The target is the DUF4325 domain-containing protein from Paenibacillus, and the binder is a nanobody that meets it mainly through its third loop, CDR3. The site poses a mixed chemical problem. Greasy target residues (Phe64, Phe73, Ile84, Phe88) lie among positively charged ones (Arg68, Lys78, Lys85), and the exposed backbone around Phe73 to Ser76 offers hydrogen-bonding groups. A binder has to satisfy all three without setting like charges together or leaving polar groups stranded.

Structures and outcomes here are computed by a prediction model, not measured, and real binding may differ. Each variant is compared with the parent sequence, meaning the best design so far, and replaces it only if predicted to be better. Residues are numbered sequentially along each chain.

Target sequence: MVMIKVIDHVNQCYSNSDGDVIRVLIAEYLGKGQKVSVSFDKIDSVSTSFVNSAFIDLLEVYTFDMIRQLLGFTDSSKSINDLIKKRFSFEVNERNTLLNV
Starting nanobody, the first parent sequence: QVQLQESGGGLVQAGGSLTLSCAVSGLISSIDAVGWFRQAPGKEREFVAAIRWSDGSTYYTDSVKGRFTISRDNAKNTVFLQMNSLKPEDTAVYYCAAEELFLGPHTPSPNFWDYWGQGTQVTVSS

Predicted structure:
Amino acid sequence: MVMIKVIDHVNQCYSNSDGDVIRVLIAEYLGKGQKVSVSFDKIDSVSTSFVNSAFIDLLEVYTFDMIRQLLGFTDSSKSINDLIKKRFSFEVNERNTLLNV
Amino acid sequence: QVQLQESGGGLVQAGGSLTLSCAVSGLISSIDAVGWFRQAPGKEREFVAAIRWSDGSTYYTDSVKGRFTISRDNAKNTVFLQMNSLKPEDTAVYYCAAEELFLGPHTPSPNFWDYWGQGTQVTVSS
Repeated sequence: MVMIKVIDHVNQCYSNSDGDVIRVLIAEYLGKGQKVSVSFDKIDSVSTSFVNSAFIDLLEVYTFDMIRQLLGFTDSSKSINDLIKKRFSFEVNERNTLLNV
Repeated sequence: QVQLQESGGGLVQAGGSLTLSCAVSGLISSIDAVGWFRQAPGKEREFVAAIRWSDGSTYYTDSVKGRFTISRDNAKNTVFLQMNSLKPEDTAVYYCAAEELFLGPHTPSPNFWDYWGQGTQVTVSS
């Protein structure tokens, strides 16, 4: 399993541009069917914009089932975990609702 | 509101087997996965296994693959953890947990799980 340390690739976790850097790295491995872990070691907080562009935008290309099979999160604070979970939960439910209507 | 109640813990010899049960009640339609975590003395709570409610897909941490099997009985809303070839390092309090959106086996933090049981002790003697 490959590890991407967020601190190694971005200075801050605030903008969509910050998240895009991480998403491109993740997509390289997901596109090959390879497992990847994102480490938040030494990262105290992230913005909603970062989470959206880094992780949620993966849903534009990959199913949530594929994402959860290949992508993991480590070394993250509870606040980061809560934000990631809330953003995925909202987007996955929203997409399921649109598909089922 | 989802409630979880573990049972089946106990003392077993190394190489032995034990089956844990988790009775799931309440708003069951809201859950995506049920799983097991364990906590050995002085250690962090760690992921063991999970089963997705909708399709029965199963997930295991590497240290229990081939020895543990998670399953469910939909008629009784009960999840089982069959533990075979038990080792002393499997000694822990085992917790049943439920998750409204399962983020996969590679996100091991218990902070992602919504509902928890009270735990059942498993002790494996040498």

Problem: In the parent sequence, CDR3 residue Phe112 rests on the target's Asn81 and Lys85. What does the substitution Phe112 to Lys do?

Solution: This variant is predicted to destabilize the complex. The model cannot place Lys112 reliably, so its new contacts are unknown. A likely reason is that a flat aromatic ring gives way to a positive charge beside the target's Lys85, which is also positive.

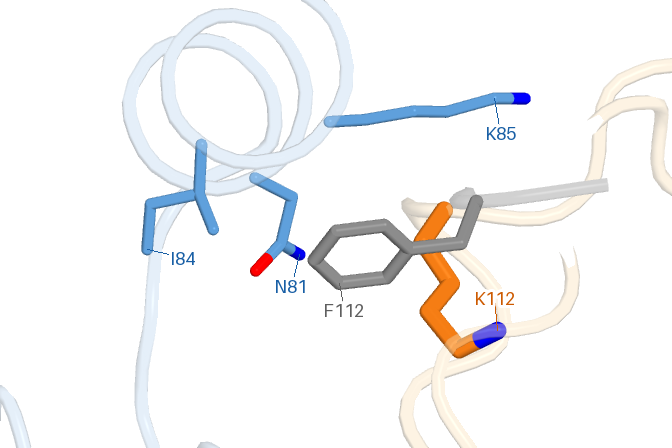
Phe112 to Lys, with the old side chain in gray, the new one in orange and the target's Asn81, Ile84 and Lys85 in blue. The close-ups each come from a single predicted structure, whose polar contacts are dashed; the text follows the consensus of the predictions, so the two can differ.

Problem: Two CDR3 substitutions come together: Leu103 to Arg and Trp113 to Phe. How does the pair fare?

Solution: It is less likely to bind, by the model. Leu103 sits against the target's Phe64, Lys85 and Phe88, whereas Trp113 has only marginal contact with Lys85. Neither replacement is placed with confidence. Arginine plausibly suits this greasy, partly positive spot poorly, but the pair does not show which change matters.

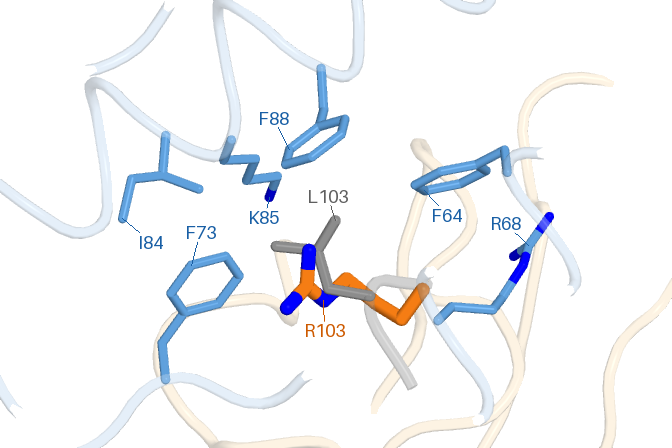
Leu103 to Arg, laid onto the earlier design's pose, with the target's Phe64, Arg68, Phe73, Ile84, Lys85 and Phe88.

Problem: Gly104, in the middle of CDR3, has no side chain and only grazes the target's Arg68. What follows from Gly104 to Phe?

Solution: The variant is predicted to stabilize the complex and becomes the parent sequence. Phe104 now packs against the target's Phe73, Ile84 and Phe88, probably because a greasy ring suits greasy neighbors. The whole pose shifts: Leu103 gains a backbone hydrogen bond to Arg68 and Pro105 settles on Arg68, while the binder's Asp32 loses its salt bridge with Arg68.

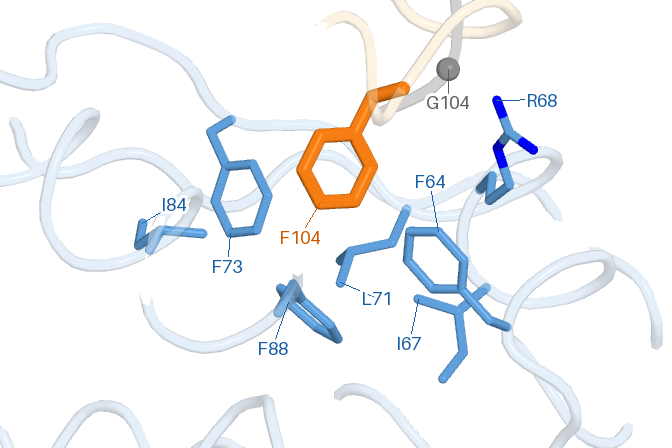
Gly104 to Phe, with the target's Phe64, Ile67, Arg68, Leu71, Phe73, Ile84 and Phe88.

Problem: Leu101 in CDR3 lies on the target's Lys85. Does Leu101 to Met, one greasy side chain for another, matter?

Solution: It does; this variant is less likely to bind, by the model. Met101 still covers Lys85, so the direct contact hardly changes. What disappears is the salt bridge between the binder's Asp114 and Lys85, and losing that charge pairing may account for the result.

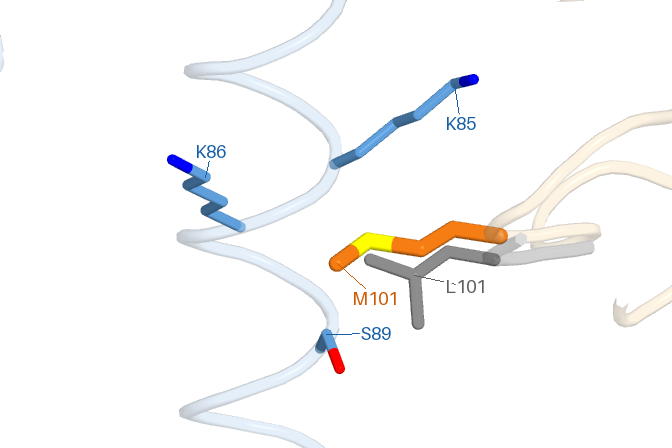
Leu101 to Met, with the target's Lys85, Lys86 and Ser89.

Problem: Arg52, in CDR2, points its positive charge toward the target's Arg68, also positive. What does Arg52 to Tyr achieve?

Solution: The substitution is predicted to destabilize the complex, even though it removes a pair of like charges. Tyr52 has no dependable position in the model, so the contacts leave this result unexplained.

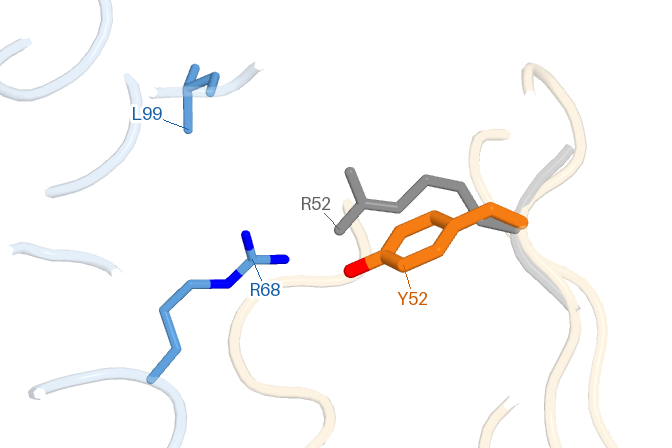
Arg52 to Tyr, laid onto the earlier design's pose, with the target's Arg68 and Leu99.

Problem: Three substitutions arrive at once: Arg52 to Glu in CDR2, with Ser109 to Gly and Asn111 to Asp in CDR3. Where does the balance fall?

Solution: By the model, this variant is more likely to bind, and all three changes enter the parent sequence. Glu52 forms a salt bridge with the target's Arg68, replacing repulsion with attraction. Gly109 gives up a side-chain hydrogen bond to the backbone of Phe73. Asp111 bonds to the backbone of Asp75 instead of Ser76, and keeps its own backbone's bond to Asn81. The charge reversal is a plausible source of the gain, though the trio cannot prove it.

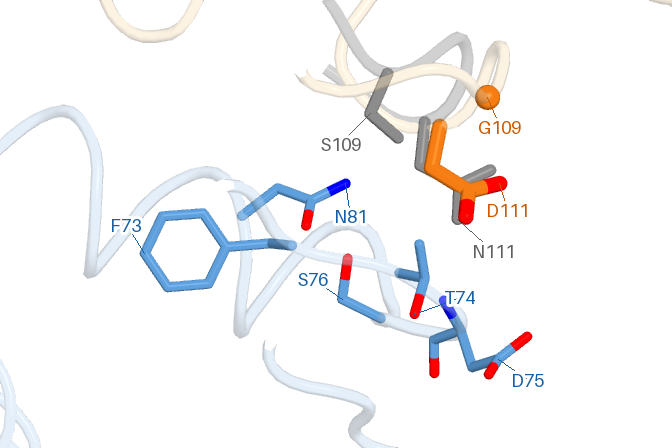
Asn111 to Asp and Ser109 to Gly, with the target's Phe73, Thr74, Asp75, Ser76 and Asn81.

Problem: His106 in CDR3 lies on the target's Lys35 and Gln69 and hydrogen-bonds to Gln69. What happens with His106 to Phe?

Solution: The complex is predicted to be about as stable as before, so the parent sequence stays. Phe106 keeps the packing on Lys35 and Gln69 but loses the hydrogen bond, and Asp114 loses its salt bridge with Lys85. Retained aromatic packing may offset those losses.

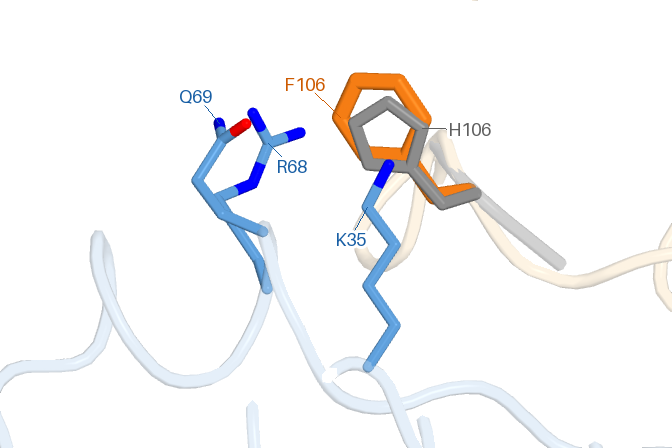
His106 to Phe, with the target's Lys35, Arg68 and Gln69.

Problem: Pro105 in CDR3 leans on the target's Arg68. How does Pro105 to Asn change the picture?

Solution: This variant is predicted to destabilize the complex strongly. Asn105 swaps the packing for a backbone-to-backbone hydrogen bond with Arg68. Nearby, His106 moves onto Met1 and Leu70 and loses its bond to Gln69, while Thr107 loses its bond to the backbone of Phe73. One possible reading is that the more flexible asparagine holds the loop less firmly than proline.

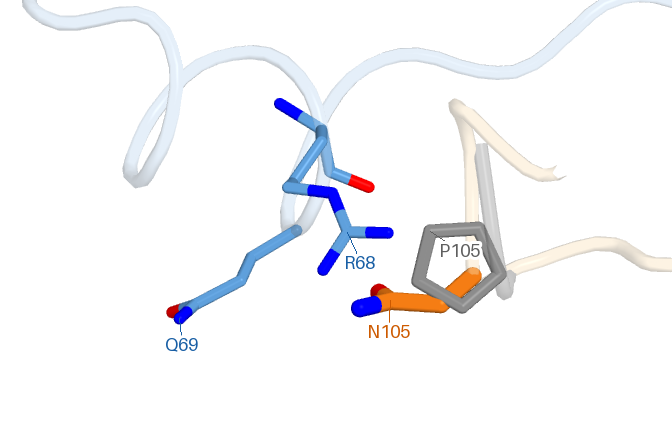
Pro105 to Asn, with the target's Arg68 and Gln69.

Problem: Neighbors in CDR3 change together: Leu103 to Glu and Phe104 to Tyr. What is the result?

Solution: Far less likely to bind, by the model. In the parent sequence, Leu103 packs on the target's Phe64 and Lys85, and Phe104 touches Phe64, Arg68, Phe73 and Phe88. Neither new side chain can be placed. Adding polar groups to a greasy cluster probably costs something, but the two effects remain tangled.

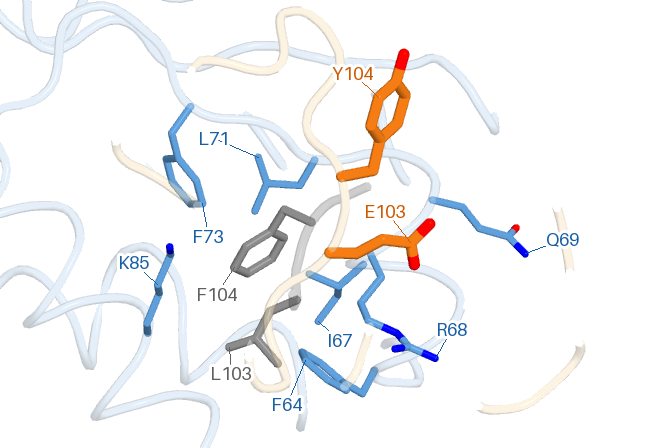
Phe104 to Tyr and Leu103 to Glu, with the target's Phe64, Ile67, Arg68, Gln69, Leu71, Phe73 and Lys85.

Problem: Pro105 to Leu, Phe112 to Glu and Asp114 to Glu are tried as a set in CDR3. Do they suit the site?

Solution: The set is predicted to destabilize the complex by a wide margin. It replaces Pro105 on Arg68, Phe112 on Phe73, Asn81 and Lys85, and Asp114 in its salt bridge with Lys85. No new contacts can be read. Glu112 would bring a charge opposite to that of Lys85, yet it lacks the aromatic ring, which may matter more. No single change can be blamed.

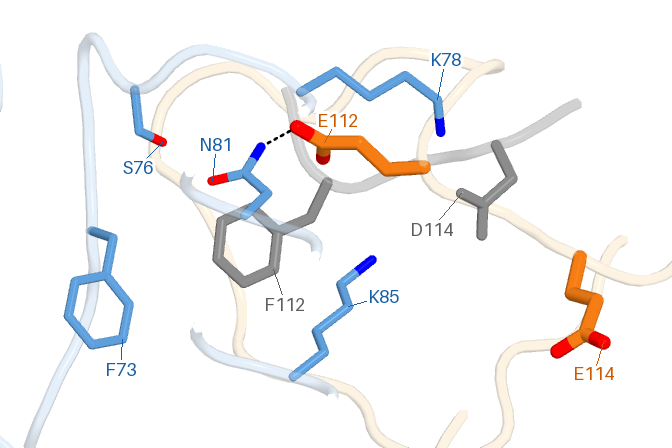
Phe112 to Glu and Asp114 to Glu, with the target's Phe73, Ser76, Lys78, Asn81 and Lys85.

Problem: Another CDR3 trio: Leu103 to Ile, His106 to Tyr and Thr107 to Pro. How does it compare?

Solution: It is much less likely to bind, by the model, which finds no trustworthy placement for any of the three. Thr107 normally uses its side chain to hydrogen-bond to the backbone of the target's Phe73. Proline has no hydroxyl to do so, a probable cost, although the other two changes may contribute.

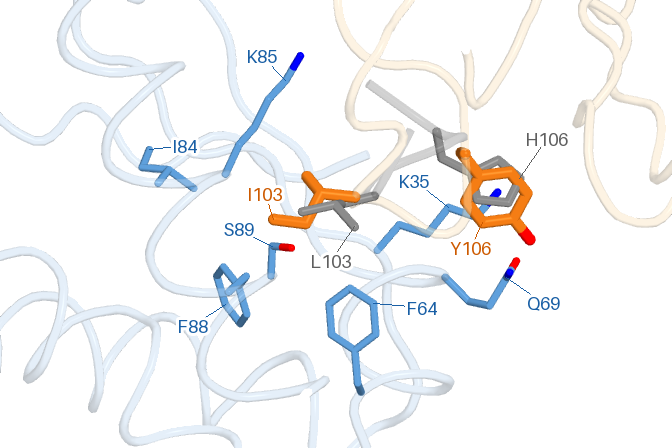
Leu103 to Ile and His106 to Tyr, laid onto the earlier design's pose, with the target's Lys35, Phe64, Gln69, Ile84, Lys85, Phe88 and Ser89.

Problem: Pro105 still rests on the target's Arg68. What does Pro105 to Glu, an acid facing a base, do alone?

Solution: The complex is predicted to be strongly destabilized. Opposite charge might seem to suit Arg68, but the model gives Glu105 no settled position, and the contacts do not show why it fails.

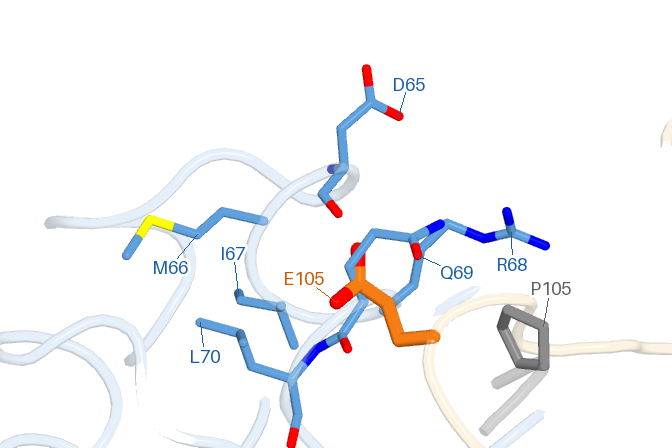
Pro105 to Glu, laid onto the earlier design's pose, with the target's Asp65, Met66, Ile67, Arg68, Gln69 and Leu70.

Problem: Leu101 to Val and Phe102 to Leu trim two adjoining CDR3 side chains. What becomes of the complex?

Solution: By the model, this variant is far less likely to bind. Leu101 covers the target's Lys85 and Ser89, and valine offers less surface for that. Phe102 contributes a backbone hydrogen bond to Arg68, which does not directly depend on its ring. With both new residues poorly placed, the cause stays open.

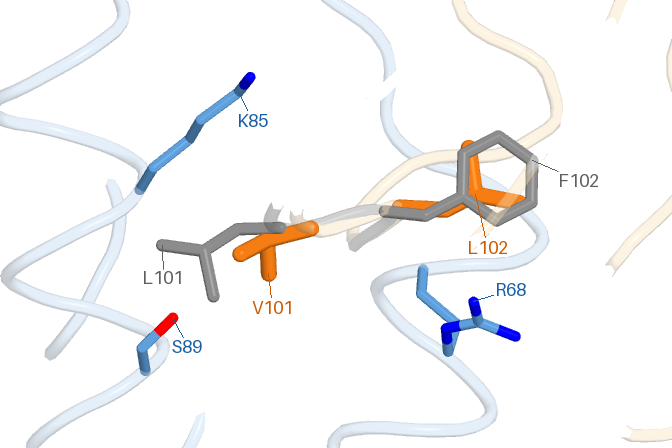
Leu101 to Val and Phe102 to Leu, with the target's Arg68, Lys85 and Ser89.

Problem: Phe104 to Tyr now stands alone. Does one added hydroxyl matter?

Solution: Greatly: the variant is predicted to destabilize the complex to a large degree. Phe104 packs on the target's Phe64, Arg68, Phe73 and Phe88, and Tyr104 finds no reliable place there. The likely reason is a polar hydroxyl among greasy rings. This change alone is harmful in the model, so the earlier pairing with Glu103 says little about Glu103 itself.

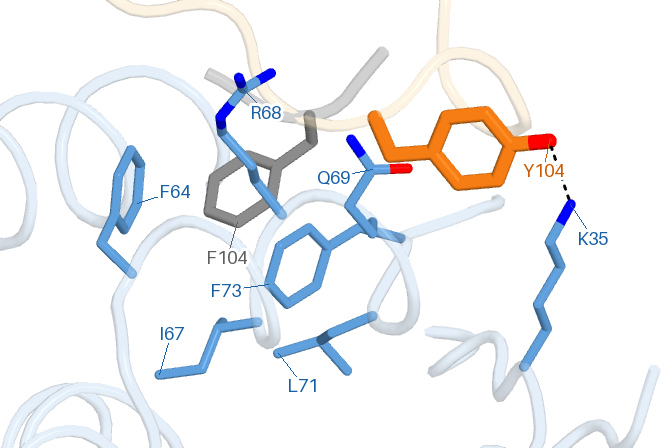
Phe104 to Tyr, with the target's Lys35, Phe64, Ile67, Arg68, Gln69, Leu71 and Phe73.

Problem: Leu103 to Trp, His106 to Trp and Asp111 to Leu make CDR3 bulkier and greasier. What does the model say?

Solution: Much less likely to bind. None of the new side chains is confidently positioned. Leu111 cannot replace the side-chain hydrogen bond from Asp111 to the backbone of the target's Asp75, and the two tryptophans may be too large, but the trio does not separate these effects.

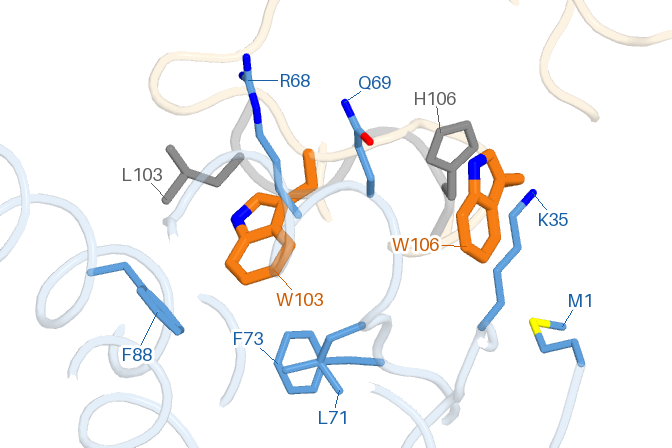
Leu103 to Trp and His106 to Trp, with the target's Met1, Lys35, Arg68, Gln69, Leu71, Phe73 and Phe88.

Problem: Phe112 packs on the target's Phe73, Asn81 and Lys85. What does the larger aromatic bring in Phe112 to Trp?

Solution: This variant is predicted to stabilize the complex and becomes the parent sequence. Trp112 keeps every earlier contact, including its backbone hydrogen bond to Lys85, and adds packing on Ile84 and a hydrogen bond to Asn81. Greater aromatic surface plausibly explains the gain, despite the loss of the backbone bond from Asp111 to Asn81.

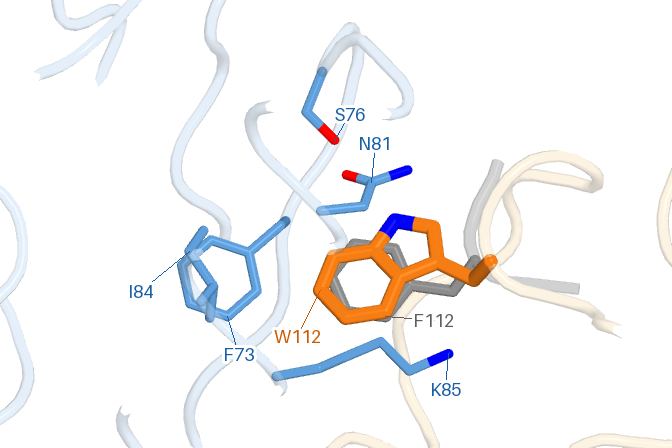
Phe112 to Trp, with the target's Phe73, Ser76, Asn81, Ile84 and Lys85.

Problem: Leu101 to Met returns, joined by His106 to Tyr. How does this pair do?

Solution: It is predicted to destabilize the complex. Met101 stays on the target's Lys85 but leaves Ser89. Tyr106 keeps its packing on Lys35 and Gln69 yet loses the side-chain hydrogen bond to the backbone of Gln69. Both losses may count; the pair does not divide them.

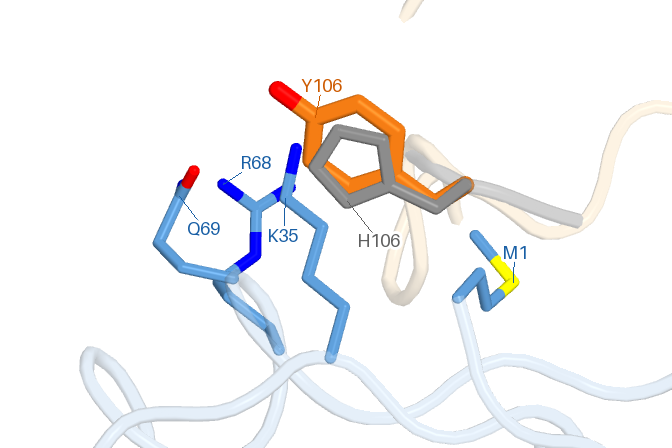
His106 to Tyr, with the target's Met1, Lys35, Arg68 and Gln69.

Problem: Thr107 to Ser and Asp111 to Ser put two small hydroxyl side chains in CDR3. What is their combined effect?

Solution: The variant is more likely to bind, by the model, and both substitutions are kept. Ser107 preserves the side-chain hydrogen bond to the backbone of the target's Phe73 and the packing there. Ser111 gains hydrogen bonds to the backbone of Ser76 and to Asn81, and packs on Lys78. Those new contacts may drive the gain, though the changes are not tested apart.

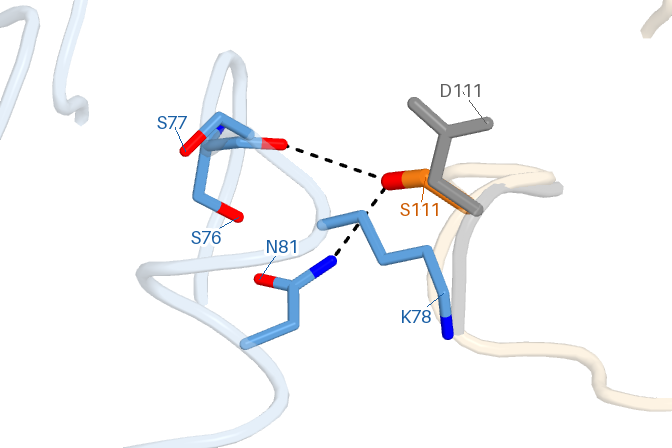
Asp111 to Ser, with the target's Ser76, Ser77, Lys78 and Asn81.

This last variant is the overall best, predicted to bind far better than the starting nanobody. It carries Glu52, Phe104, Ser107, Gly109, Ser111 and Trp112.

Final sequence: QVQLQESGGGLVQAGGSLTLSCAVSGLISSIDAVGWFRQAPGKEREFVAAIEWSDGSTYYTDSVKGRFTISRDNAKNTVFLQMNSLKPEDTAVYYCAAEELFLFPHSPGPSWWDYWGQGTQVTVSS

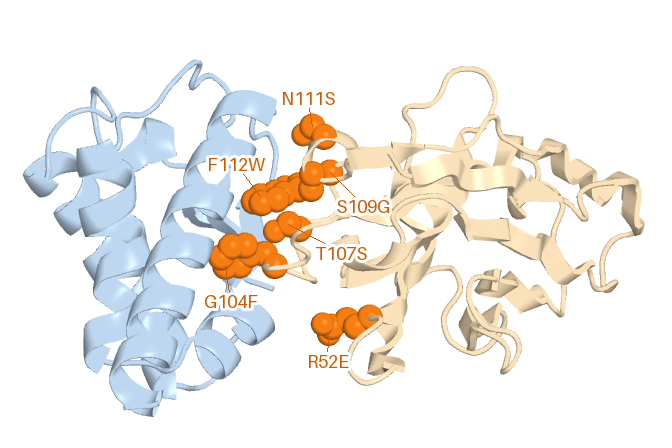
The whole final complex, with the target in pale blue, the binder in pale orange and the side chains that differ from the start as orange spheres.

What, then, do the predictions favor against this target? At the center, binder position 104 needs a purely greasy ring: Phe outranks both Gly and Tyr. Position 112 wants a large aromatic, with Trp ahead of Phe; Lys does worse, as does the set containing Glu. Position 105 favors Pro, since Asn and Glu each fail badly alone. Leu looks best at 101 and 103, although most evidence there comes from combined changes.

Around that core, the model favors an acid at 52 facing the target's Arg68, and acids at 99 and 114 facing Lys85, though 52 is tested as Glu only within a trio, and 99 is never varied. Small hydroxyl side chains suit 107 and 111, where they reach the target's backbone. Position 106 accepts His or Phe about equally. The predictions warn against positive charge near Lys85, polar groups in the Phe64, Phe73 and Phe88 cluster, and replacing Pro105.